Nanobody edits against an Acidobacteriota TIR domain-containing protein

The target is a TIR domain-containing protein from unclassified Acidobacteriota.

Target sequence: MSYKAFVSSTVKDIDLARDLAQRLEGAGIKVNAVDKAAASGEVISTKIKRALTEADEVFVILTQESLDNSNLMFEIGAASSLRKRITPIVVGLEPGELPSIIRNLKYVRYPDVGKYIEGLERQAKAA

Starting nanobody, numbered sequentially along the chain: QVQLQESGGGLVQAGGSLRLSCAASGNTYRFLGAGWYRQAPGKEREFVAAILYFGSTKYADSVKGRFTISRDNAKNTVYLQMNSLKPEDTAVYYCASRRGRYWGQGTQVTVSS

The two are predicted to dock like this:
Amino acid sequence: MSYKAFVSSTVKDIDLARDLAQRLEGAGIKVNAVDKAAASGEVISTKIKRALTEADEVFVILTQESLDNSNLMFEIGAASSLRKRITPIVVGLEPGELPSIIRNLKYVRYPDVGKYIEGLERQAKAA
Amino acid sequence: QVQLQESGGGLVQAGGSLRLSCAASGNTYRFLGAGWYRQAPGKEREFVAAILYFGSTKYADSVKGRFTISRDNAKNTVYLQMNSLKPEDTAVYYCASRRGRYWGQGTQVTVSS
């Protein structure tokens, strides 16, 4: 219960978000929400806002289908304004296909998530 | 571009087993979720099973308990272990990437009574 994650995706990619959440929970990371990005102008529920605020890290699933999704970009912006650790998880995209906001972040390719989690575990032990 | 190649099909008696393989090549970082579909003569192509990169699976009800999908991520390969085969499992089996973006050529499975 010590390290909490929030996983965000578009509706079309919720399967990948759930698959990632399973992997994270298998490593002892609490996934306090798996969320589809809210439509632009819609009010994010109180439960989702709380889950985002309480998270230590925000994972965002990015696929070719999500690049034009303004709702997902808005959720990244919201997490950034809360000064959250944001880790984009890139699925089948070339670096040149990434929006500039994503290229400015330390992103991880989907197959490399296991290595990323090992790094998190080492940081926790060194603290 | 991902290329998918199925293998392992053939003729088998009812009650028997086969293991299908789907090997991916090309831009394999795009091969993160895959599944099997089948098409019997005169029927629509139907979903059989799917697996995502970290092991989440889904099965059609007609094969649940008899078929097992698995993957070897190091080899970019997805497997379908088919046990307790029935004549109604006779079909061409296709491997497909997530969302059906890439398809293999198909492998024939024939289950004799």
């Amino acid at each position: 219960m010590s390290y909490k994650a929030f996983v965000s995706s578009t509706v079309k990619d919720i399967d990948l978000a759930r698959d990632l959440a399973q992997r994270l929970e298998g490593a002892g990371i609490k996934v306090n929400a798996v969320d589809k990005a809210a439509a632009s102008g819609e009010v994010i529920s109180t439960k989702i806002k709380r889950a985002l605020t309480e998270a230590d890290e925000v994972f965002v699933i990015l696929t070719q289908e999500s690049l034009d999704n303004s709702n997902l970009m808005f959720e990244i912006g919201a997490a950034s304004s809360l000064r959250k650790r944001i880790t984009p998880i890139v699925v089948g995209l070339e670096p040149g296909e990434l929006p500039s906001i994503i290229r400015n972040l330390k992103y991880v390719r989907y197959p490399d998530v296991g290595k990323y989690i090992e790094g998190l575990e080492r940081q926790a032990k060194a603290a | 571009q991902v290329q998918l190649q199925e293998s392992g099909g053939g003729l088998v008696q009812a009650g028997g087993s086969l293991r299908l393989s789907c090997a991916a090549s090309g831009n394999t970082y795009r091969f993160l979720g895959a599944g099997w579909y089948r098409q019997a003569p005169g029927k629509e192509r139907e979903f059989v099973a799917a697996i995502l990169y970290f092991g989440s699976t889904k099965y059609a009800d007609s094969v649940k308990g008899r078929f097992t999908i698995s993957r070897d991520n190091a080899k970019n390969t997805v497997y379908l272990q088919m046990n307790s085969l029935k004549p109604e499992d006779t079909a061409v089996y296709y491997c497909a990437s997530r969302r059906g973006r890439y398809w293999g050529q198909g492998t024939q499975v024939t289950v004799s009574s």

All structures and binding outcomes here are computed predictions, not measurements.

1. The first variant takes binder Tyr53 to Trp and Arg99 to Pro. Tyr53 packs against target Tyr110 and Pro111, its backbone hydrogen-bonding to Asp19; Arg99 touches target Lys12 and salt-bridges Asp13 and Glu65. Under these edits, predicted affinity holds about steady, so the start remains the incumbent. Trp53 keeps the same contacts, while Pro99 touches only target Val91. Those salt bridges may be dispensable, unless Trp offsets their loss.

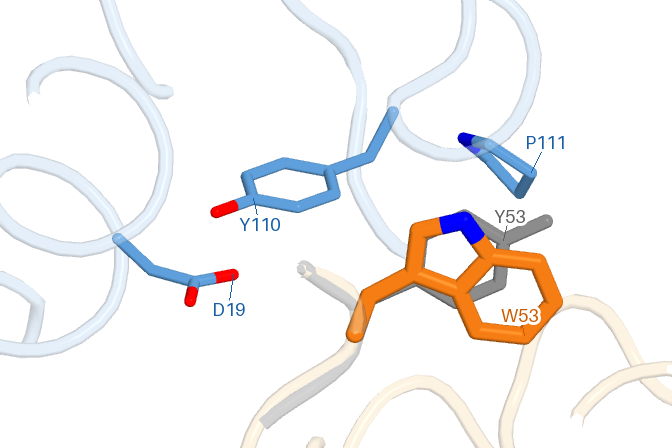
Tyr53 to Trp beside target Asp19, Tyr110 and Pro111, with the old side chain gray, the new one orange and target residues blue. Here and below, any dashes link polar atoms that lie close in one sampled model; the discussion ignores those that don't recur across predictions.

2. Next come Phe54 to Ile, Arg98 to Lys and Arg99 to Trp. Phe54 lies against target Asp19, Leu20, Arg23, Tyr110 and Val113, and the two arginines share the acidic patch of target Asp13, Asp15 and Glu65. With these introduced, predicted affinity falls sharply. No reliable complex emerges. I suspect Ile cannot cover the ring's footprint, though either arginine edit could contribute.

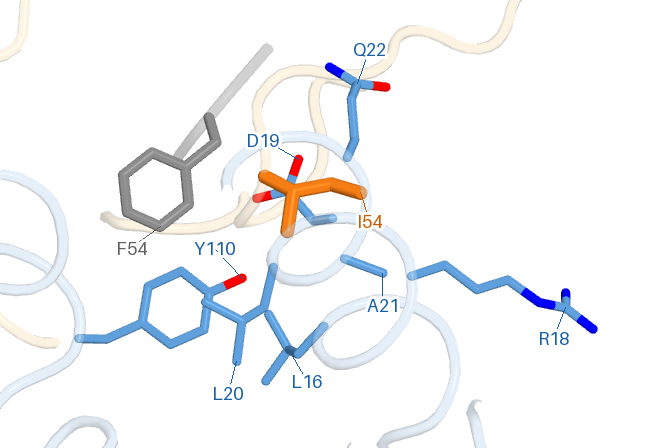
Phe54 to Ile, overlaid on the incumbent's pose, near target Asp19, Leu20 and Tyr110.

3. This variant makes Arg30 to Ser, Ser56 to Thr and Arg98 to Asp. Arg30 contacts target Gly92 and Glu97, Ser56 hydrogen-bonds to Asp19, and Arg98 pairs with Asp13 and Asp15. Here's my read on the prediction: probably a large loss in affinity. The placement becomes uncertain. Asp98 would face like charges, and branched Thr may crowd the CDR2 loop.

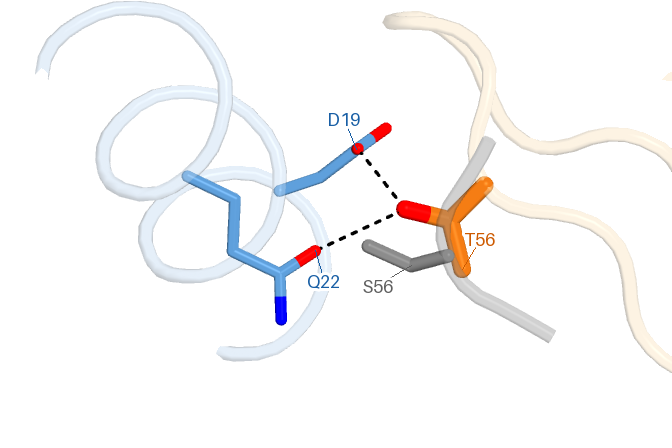
Ser56 to Thr near target Asp19 and Gln22.

4. Three edits fall in CDR2: Leu52 to Asn, Phe54 to Trp and Ser56 to Lys. All three original residues touch target Asp19, and Leu52 also covers Asp15. The model output is greatly impaired binding, without a dependable binding mode. Asn gives up hydrophobic surface and Trp may be too bulky at 54, but the effects can't be separated.

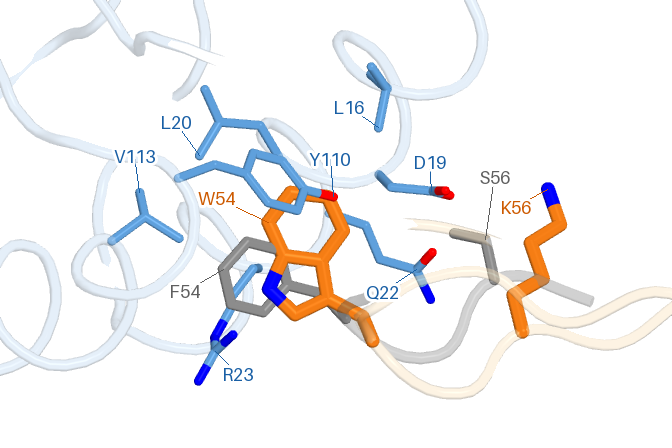
Phe54 to Trp and Ser56 to Lys near target Asp19, Arg23 and Tyr110.

5. Here the edits are Leu32 to Ile, Phe54 to Asp and Arg99 to Lys. Leu32 rests on target Val91, Tyr110 and Pro111, near Phe54's site, while Arg99 holds its two salt bridges. The binder is now predicted to bind far less readily, and its position is unresolved. Asp54 is the likeliest cause, since it replaces a well-packed ring with a negative charge beside target Asp19.

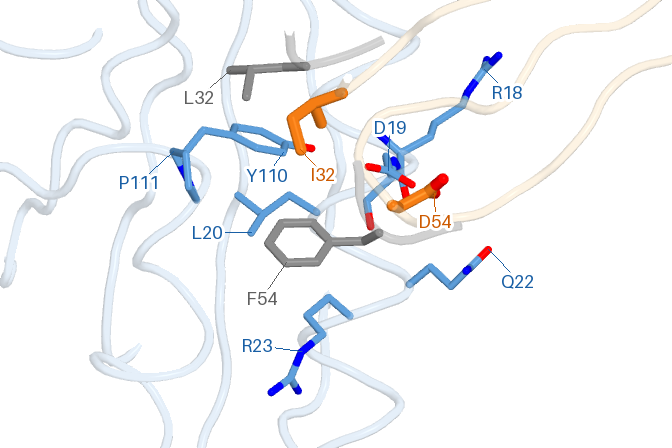
Phe54 to Asp and Leu32 to Ile, overlaid on the incumbent's pose, near target Asp19, Tyr110 and Pro111.

6. Leu32 to Ile now comes with Ser56 to His. Leu32 covers the target's Val91 patch, and Ser56 uses both backbone and side chain to hydrogen-bond to Asp19. Under this pair, predicted affinity goes up, and the variant becomes the incumbent. Ile32 touches target Leu16, Val91 and Tyr110, while His56 keeps the backbone bond and packing at Asp19. Closer fit may explain the gain, though the contacts don't show which edit supplies it.

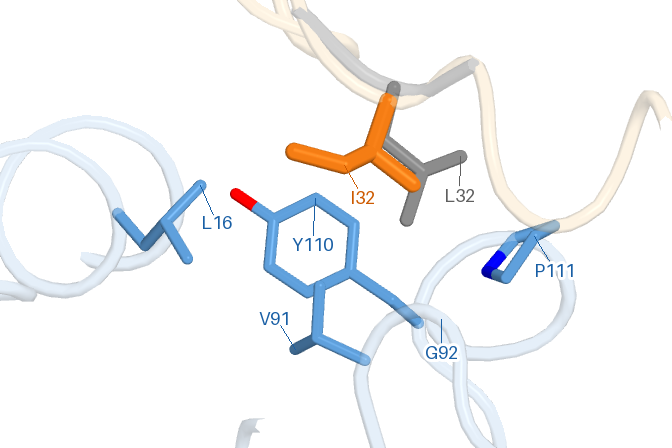
Leu32 to Ile among target Leu16, Val91, Tyr110 and Pro111.

7. The next variant makes Leu52 to Trp and Gly100 to Ala. Leu52 sits over target Asp15, Leu16 and Asp19; Gly100 has no lasting contact. With both introduced, computed affinity rises, giving a new incumbent. Trp52 covers the same helical stretch, plausibly more fully, and Ala100 stays off the target. Elsewhere, binder His56 gains a hydrogen bond to target Asp15 and Tyr29 reaches target Pro111, while binder Arg98 loses its links to target Lys12 and Asp15.

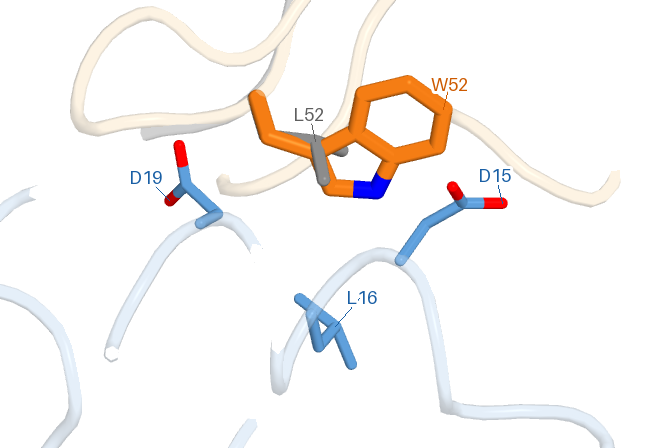
Leu52 to Trp against target Asp15, Leu16 and Asp19.

8. Now take Ile32 to Arg and Tyr53 to Lys. Both existing side chains lean on target Tyr110 and Pro111, and Ile32 also meets Val91. My read on the model is a probable steep loss in affinity. It finds no convincing arrangement, presumably because two flexible, charged side chains suit this largely nonpolar patch poorly.

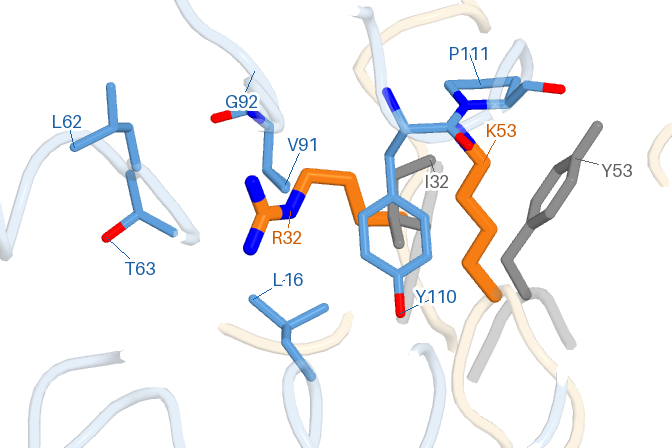
Ile32 to Arg and Tyr53 to Lys, overlaid on the incumbent's pose, near target Val91, Tyr110 and Pro111.

9. This variant combines Tyr29 to Val, Arg30 to Ser and Arg98 to Ala. Tyr29 touches target Arg109 and Pro111, Arg30 hydrogen-bonds to the Gly92 backbone, and Arg98 has no persistent partner by now. The model output is improved binding, and all three edits carry forward. Val29 settles on target Val91, while Ser30 and Ala98 make no stable contact. Trimming bulky peripheral side chains may let the core seat better, though the contacts alone don't establish that.

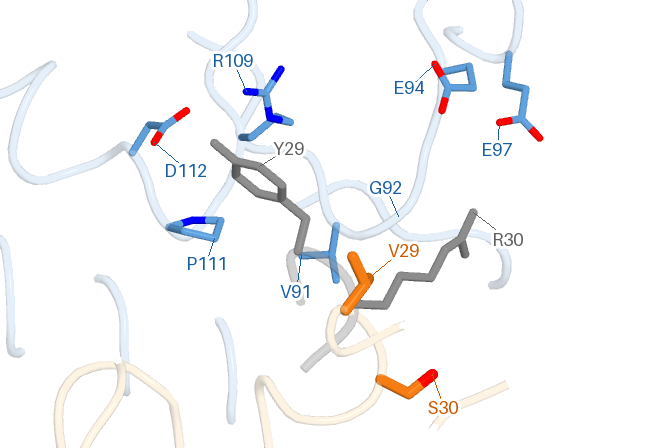
Tyr29 to Val and Arg30 to Ser near target Val91, Gly92, Arg109 and Pro111.

10. Next are Tyr53 to Asp and Gly55 to Leu. Both positions make backbone hydrogen bonds to target Asp19, and Tyr53 adds its ring packing. The binder is now expected to bind much less readily, with no trustworthy docking. Asp brings negative charge near target Asp19, and Leu may strain a turn that needs glycine's flexibility.

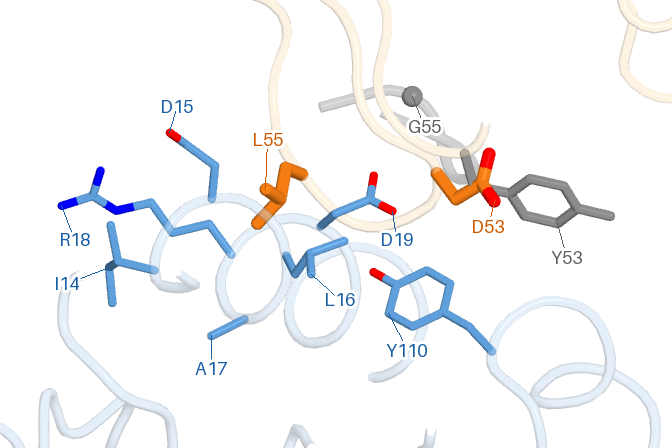
Tyr53 to Asp and Gly55 to Leu, overlaid on the incumbent's pose, near target Asp19 and Tyr110.

11. Gly55 to Asp is paired with Arg99 to His. Gly55 bonds to target Asp19, and Arg99 engages Lys12, Asp13 and Glu65. Under these edits, predicted affinity drops a long way and the complex is poorly defined. Since the first variant tolerates losing Arg99, I lean toward Asp55 distorting the turn or repelling target Asp19.

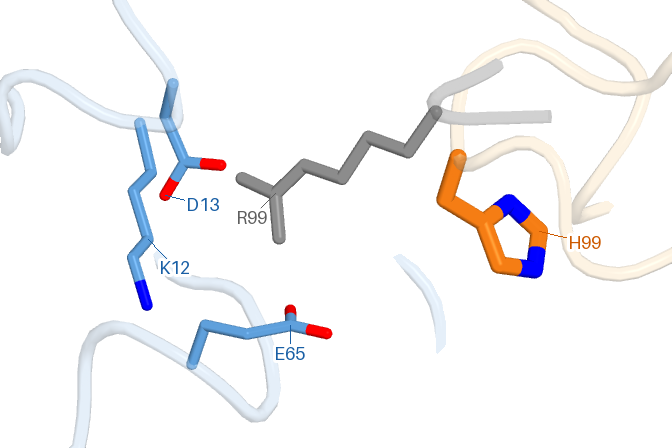
Arg99 to His, overlaid on the incumbent's pose, near target Lys12, Asp13 and Glu65.

12. This variant makes Trp52 to Arg and His56 to Thr. Trp52 covers target Asp15, Leu16 and Asp19; His56 hydrogen-bonds to Asp15 and packs along Arg18 and Asp19. With these introduced, modelled affinity falls steeply, leaving no credible placement. Arg might seem to suit the aspartates, but losing both rings probably costs more than charge can repay.

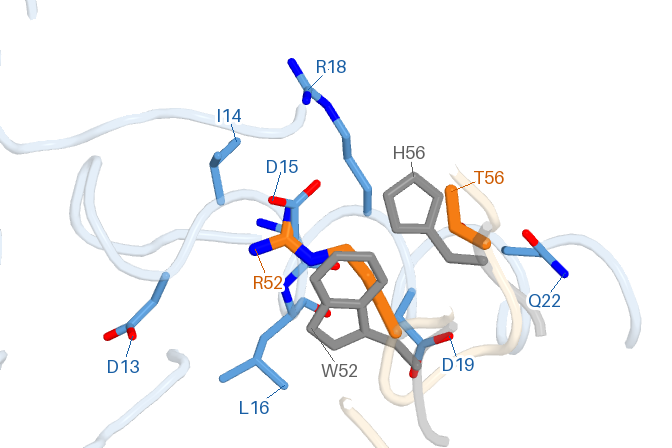
Trp52 to Arg and His56 to Thr, overlaid on the incumbent's pose, near target Asp15, Leu16 and Asp19.

13. Then come Tyr53 to Leu and Phe54 to Asn. These neighboring rings share target Tyr110, with Tyr53 extending to Pro111 and Phe54 to Arg23 and Val113. My read on the prediction: probably a major loss in affinity. The binding mode is unresolved, and the smaller side chains likely leave too much of this surface uncovered.

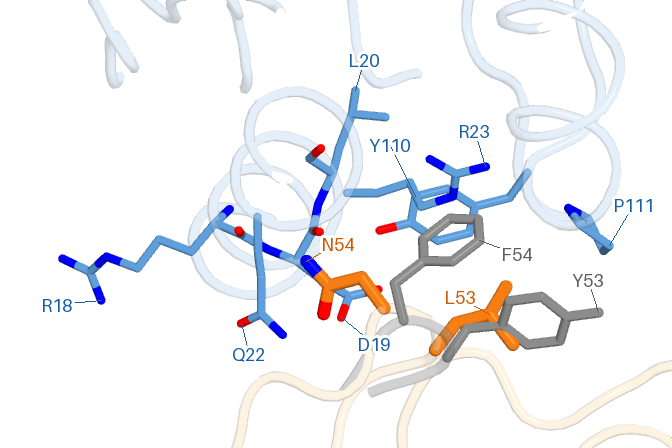
Phe54 to Asn and Tyr53 to Leu, overlaid on the incumbent's pose, near target Arg23, Tyr110 and Pro111.

14. Here His56 to Thr accompanies Lys58 to Glu. Both original residues engage target Asp15, His56 by a hydrogen bond and Lys58 by a salt bridge. The model output is severely impaired binding, with no well-supported complex. Glu would turn attraction into repulsion, and Thr is probably too short to stand in for His.

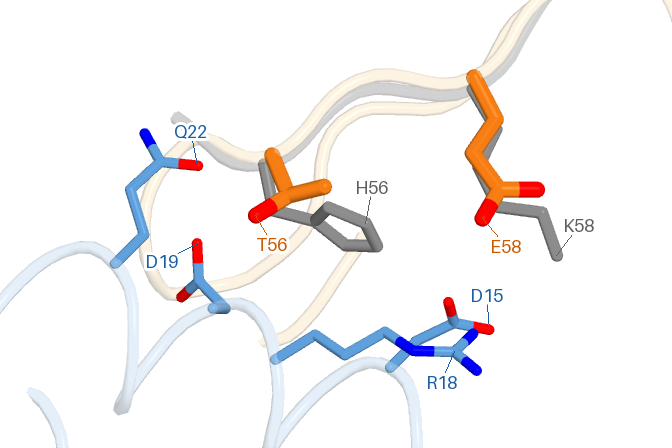
His56 to Thr and Lys58 to Glu, overlaid on the incumbent's pose, near target Asp15, Arg18 and Asp19.

15. Ile32 to Leu and His56 to Ser restore two starting residues. Ile32 currently touches target Tyr110 and Pro111, and His56 spans Asp15, Arg18 and Asp19. The binder is now predicted to bind less readily, so the incumbent stays. Leu32 meets target Val91 and Tyr110. Ser56 regains its side-chain bond to target Asp19 but reaches neither Asp15 nor Arg18, which may explain the loss. This agrees with variant 6, again without separating the pair.

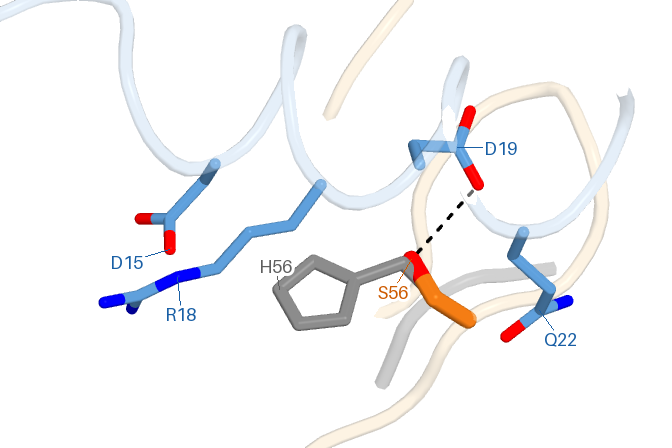
His56 to Ser near target Asp15, Arg18 and Asp19.

16. This variant makes Tyr53 to Phe and Gly55 to Asp. Tyr53 packs against target Tyr110 and Pro111, and both backbones bond to Asp19. Under these edits, predicted affinity goes far down, and the docking is unreliable. Phe removes only a hydroxyl, so Asp55 is the stronger suspect, as in variant 11.

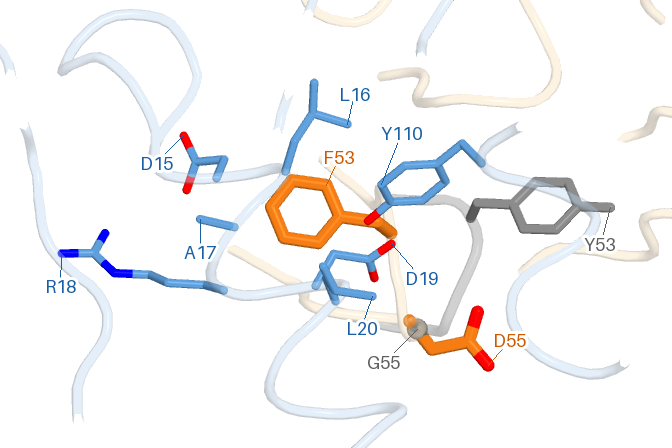
Tyr53 to Phe and Gly55 to Asp, overlaid on the incumbent's pose, near target Asp19 and Tyr110.

The best design overall is variant 9, which has a confidently modelled interface and is predicted to bind far better than the start. It carries Tyr29 to Val, Arg30 to Ser, Leu32 to Ile, Leu52 to Trp, Ser56 to His, Arg98 to Ala and Gly100 to Ala.

Final sequence: QVQLQESGGGLVQAGGSLRLSCAASGNTVSFIGAGWYRQAPGKEREFVAAIWYFGHTKYADSVKGRFTISRDNAKNTVYLQMNSLKPEDTAVYYCASARARYWGQGTQVTVSS

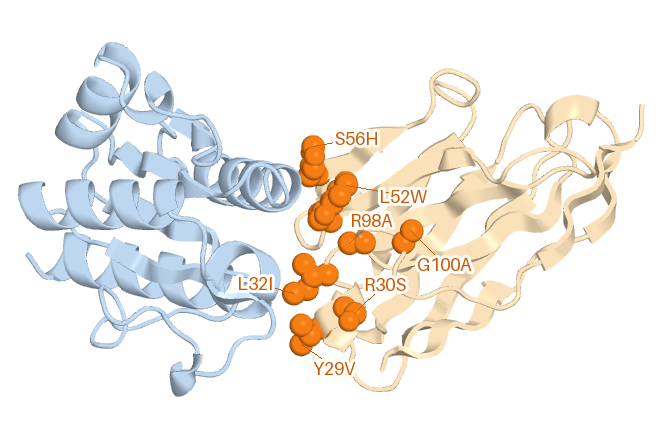
The whole final complex, target pale blue and binder pale orange, with side chains that differ from the start as orange spheres.

The predictions favor a binder whose CDR2 carries the interface, with backbone hydrogen bonds from positions 53 to 56 converging on target Asp19. They favor Trp52 over the target's Asp15 to Asp19 stretch, a large aromatic at 53 against target Tyr110 and Pro111, Phe54 beside target Arg23 and Val113, and Gly55 in the turn. Binder His56 and Lys58 complement target Asp15, while compact hydrophobic Val29 and Ile32 suit the target's Val91, Tyr110 and Pro111 patch. Binder Arg99 pairs with target Asp13 and Glu65 but looks less essential, and positions 30 and 98 can be small.

The predictions argue against acidic residues facing the target's aspartates, charges on its nonpolar patch, Thr at binder position 56, and replacing Phe54 or Gly55. Every variant changes several residues, so these preferences are inferred from combinations.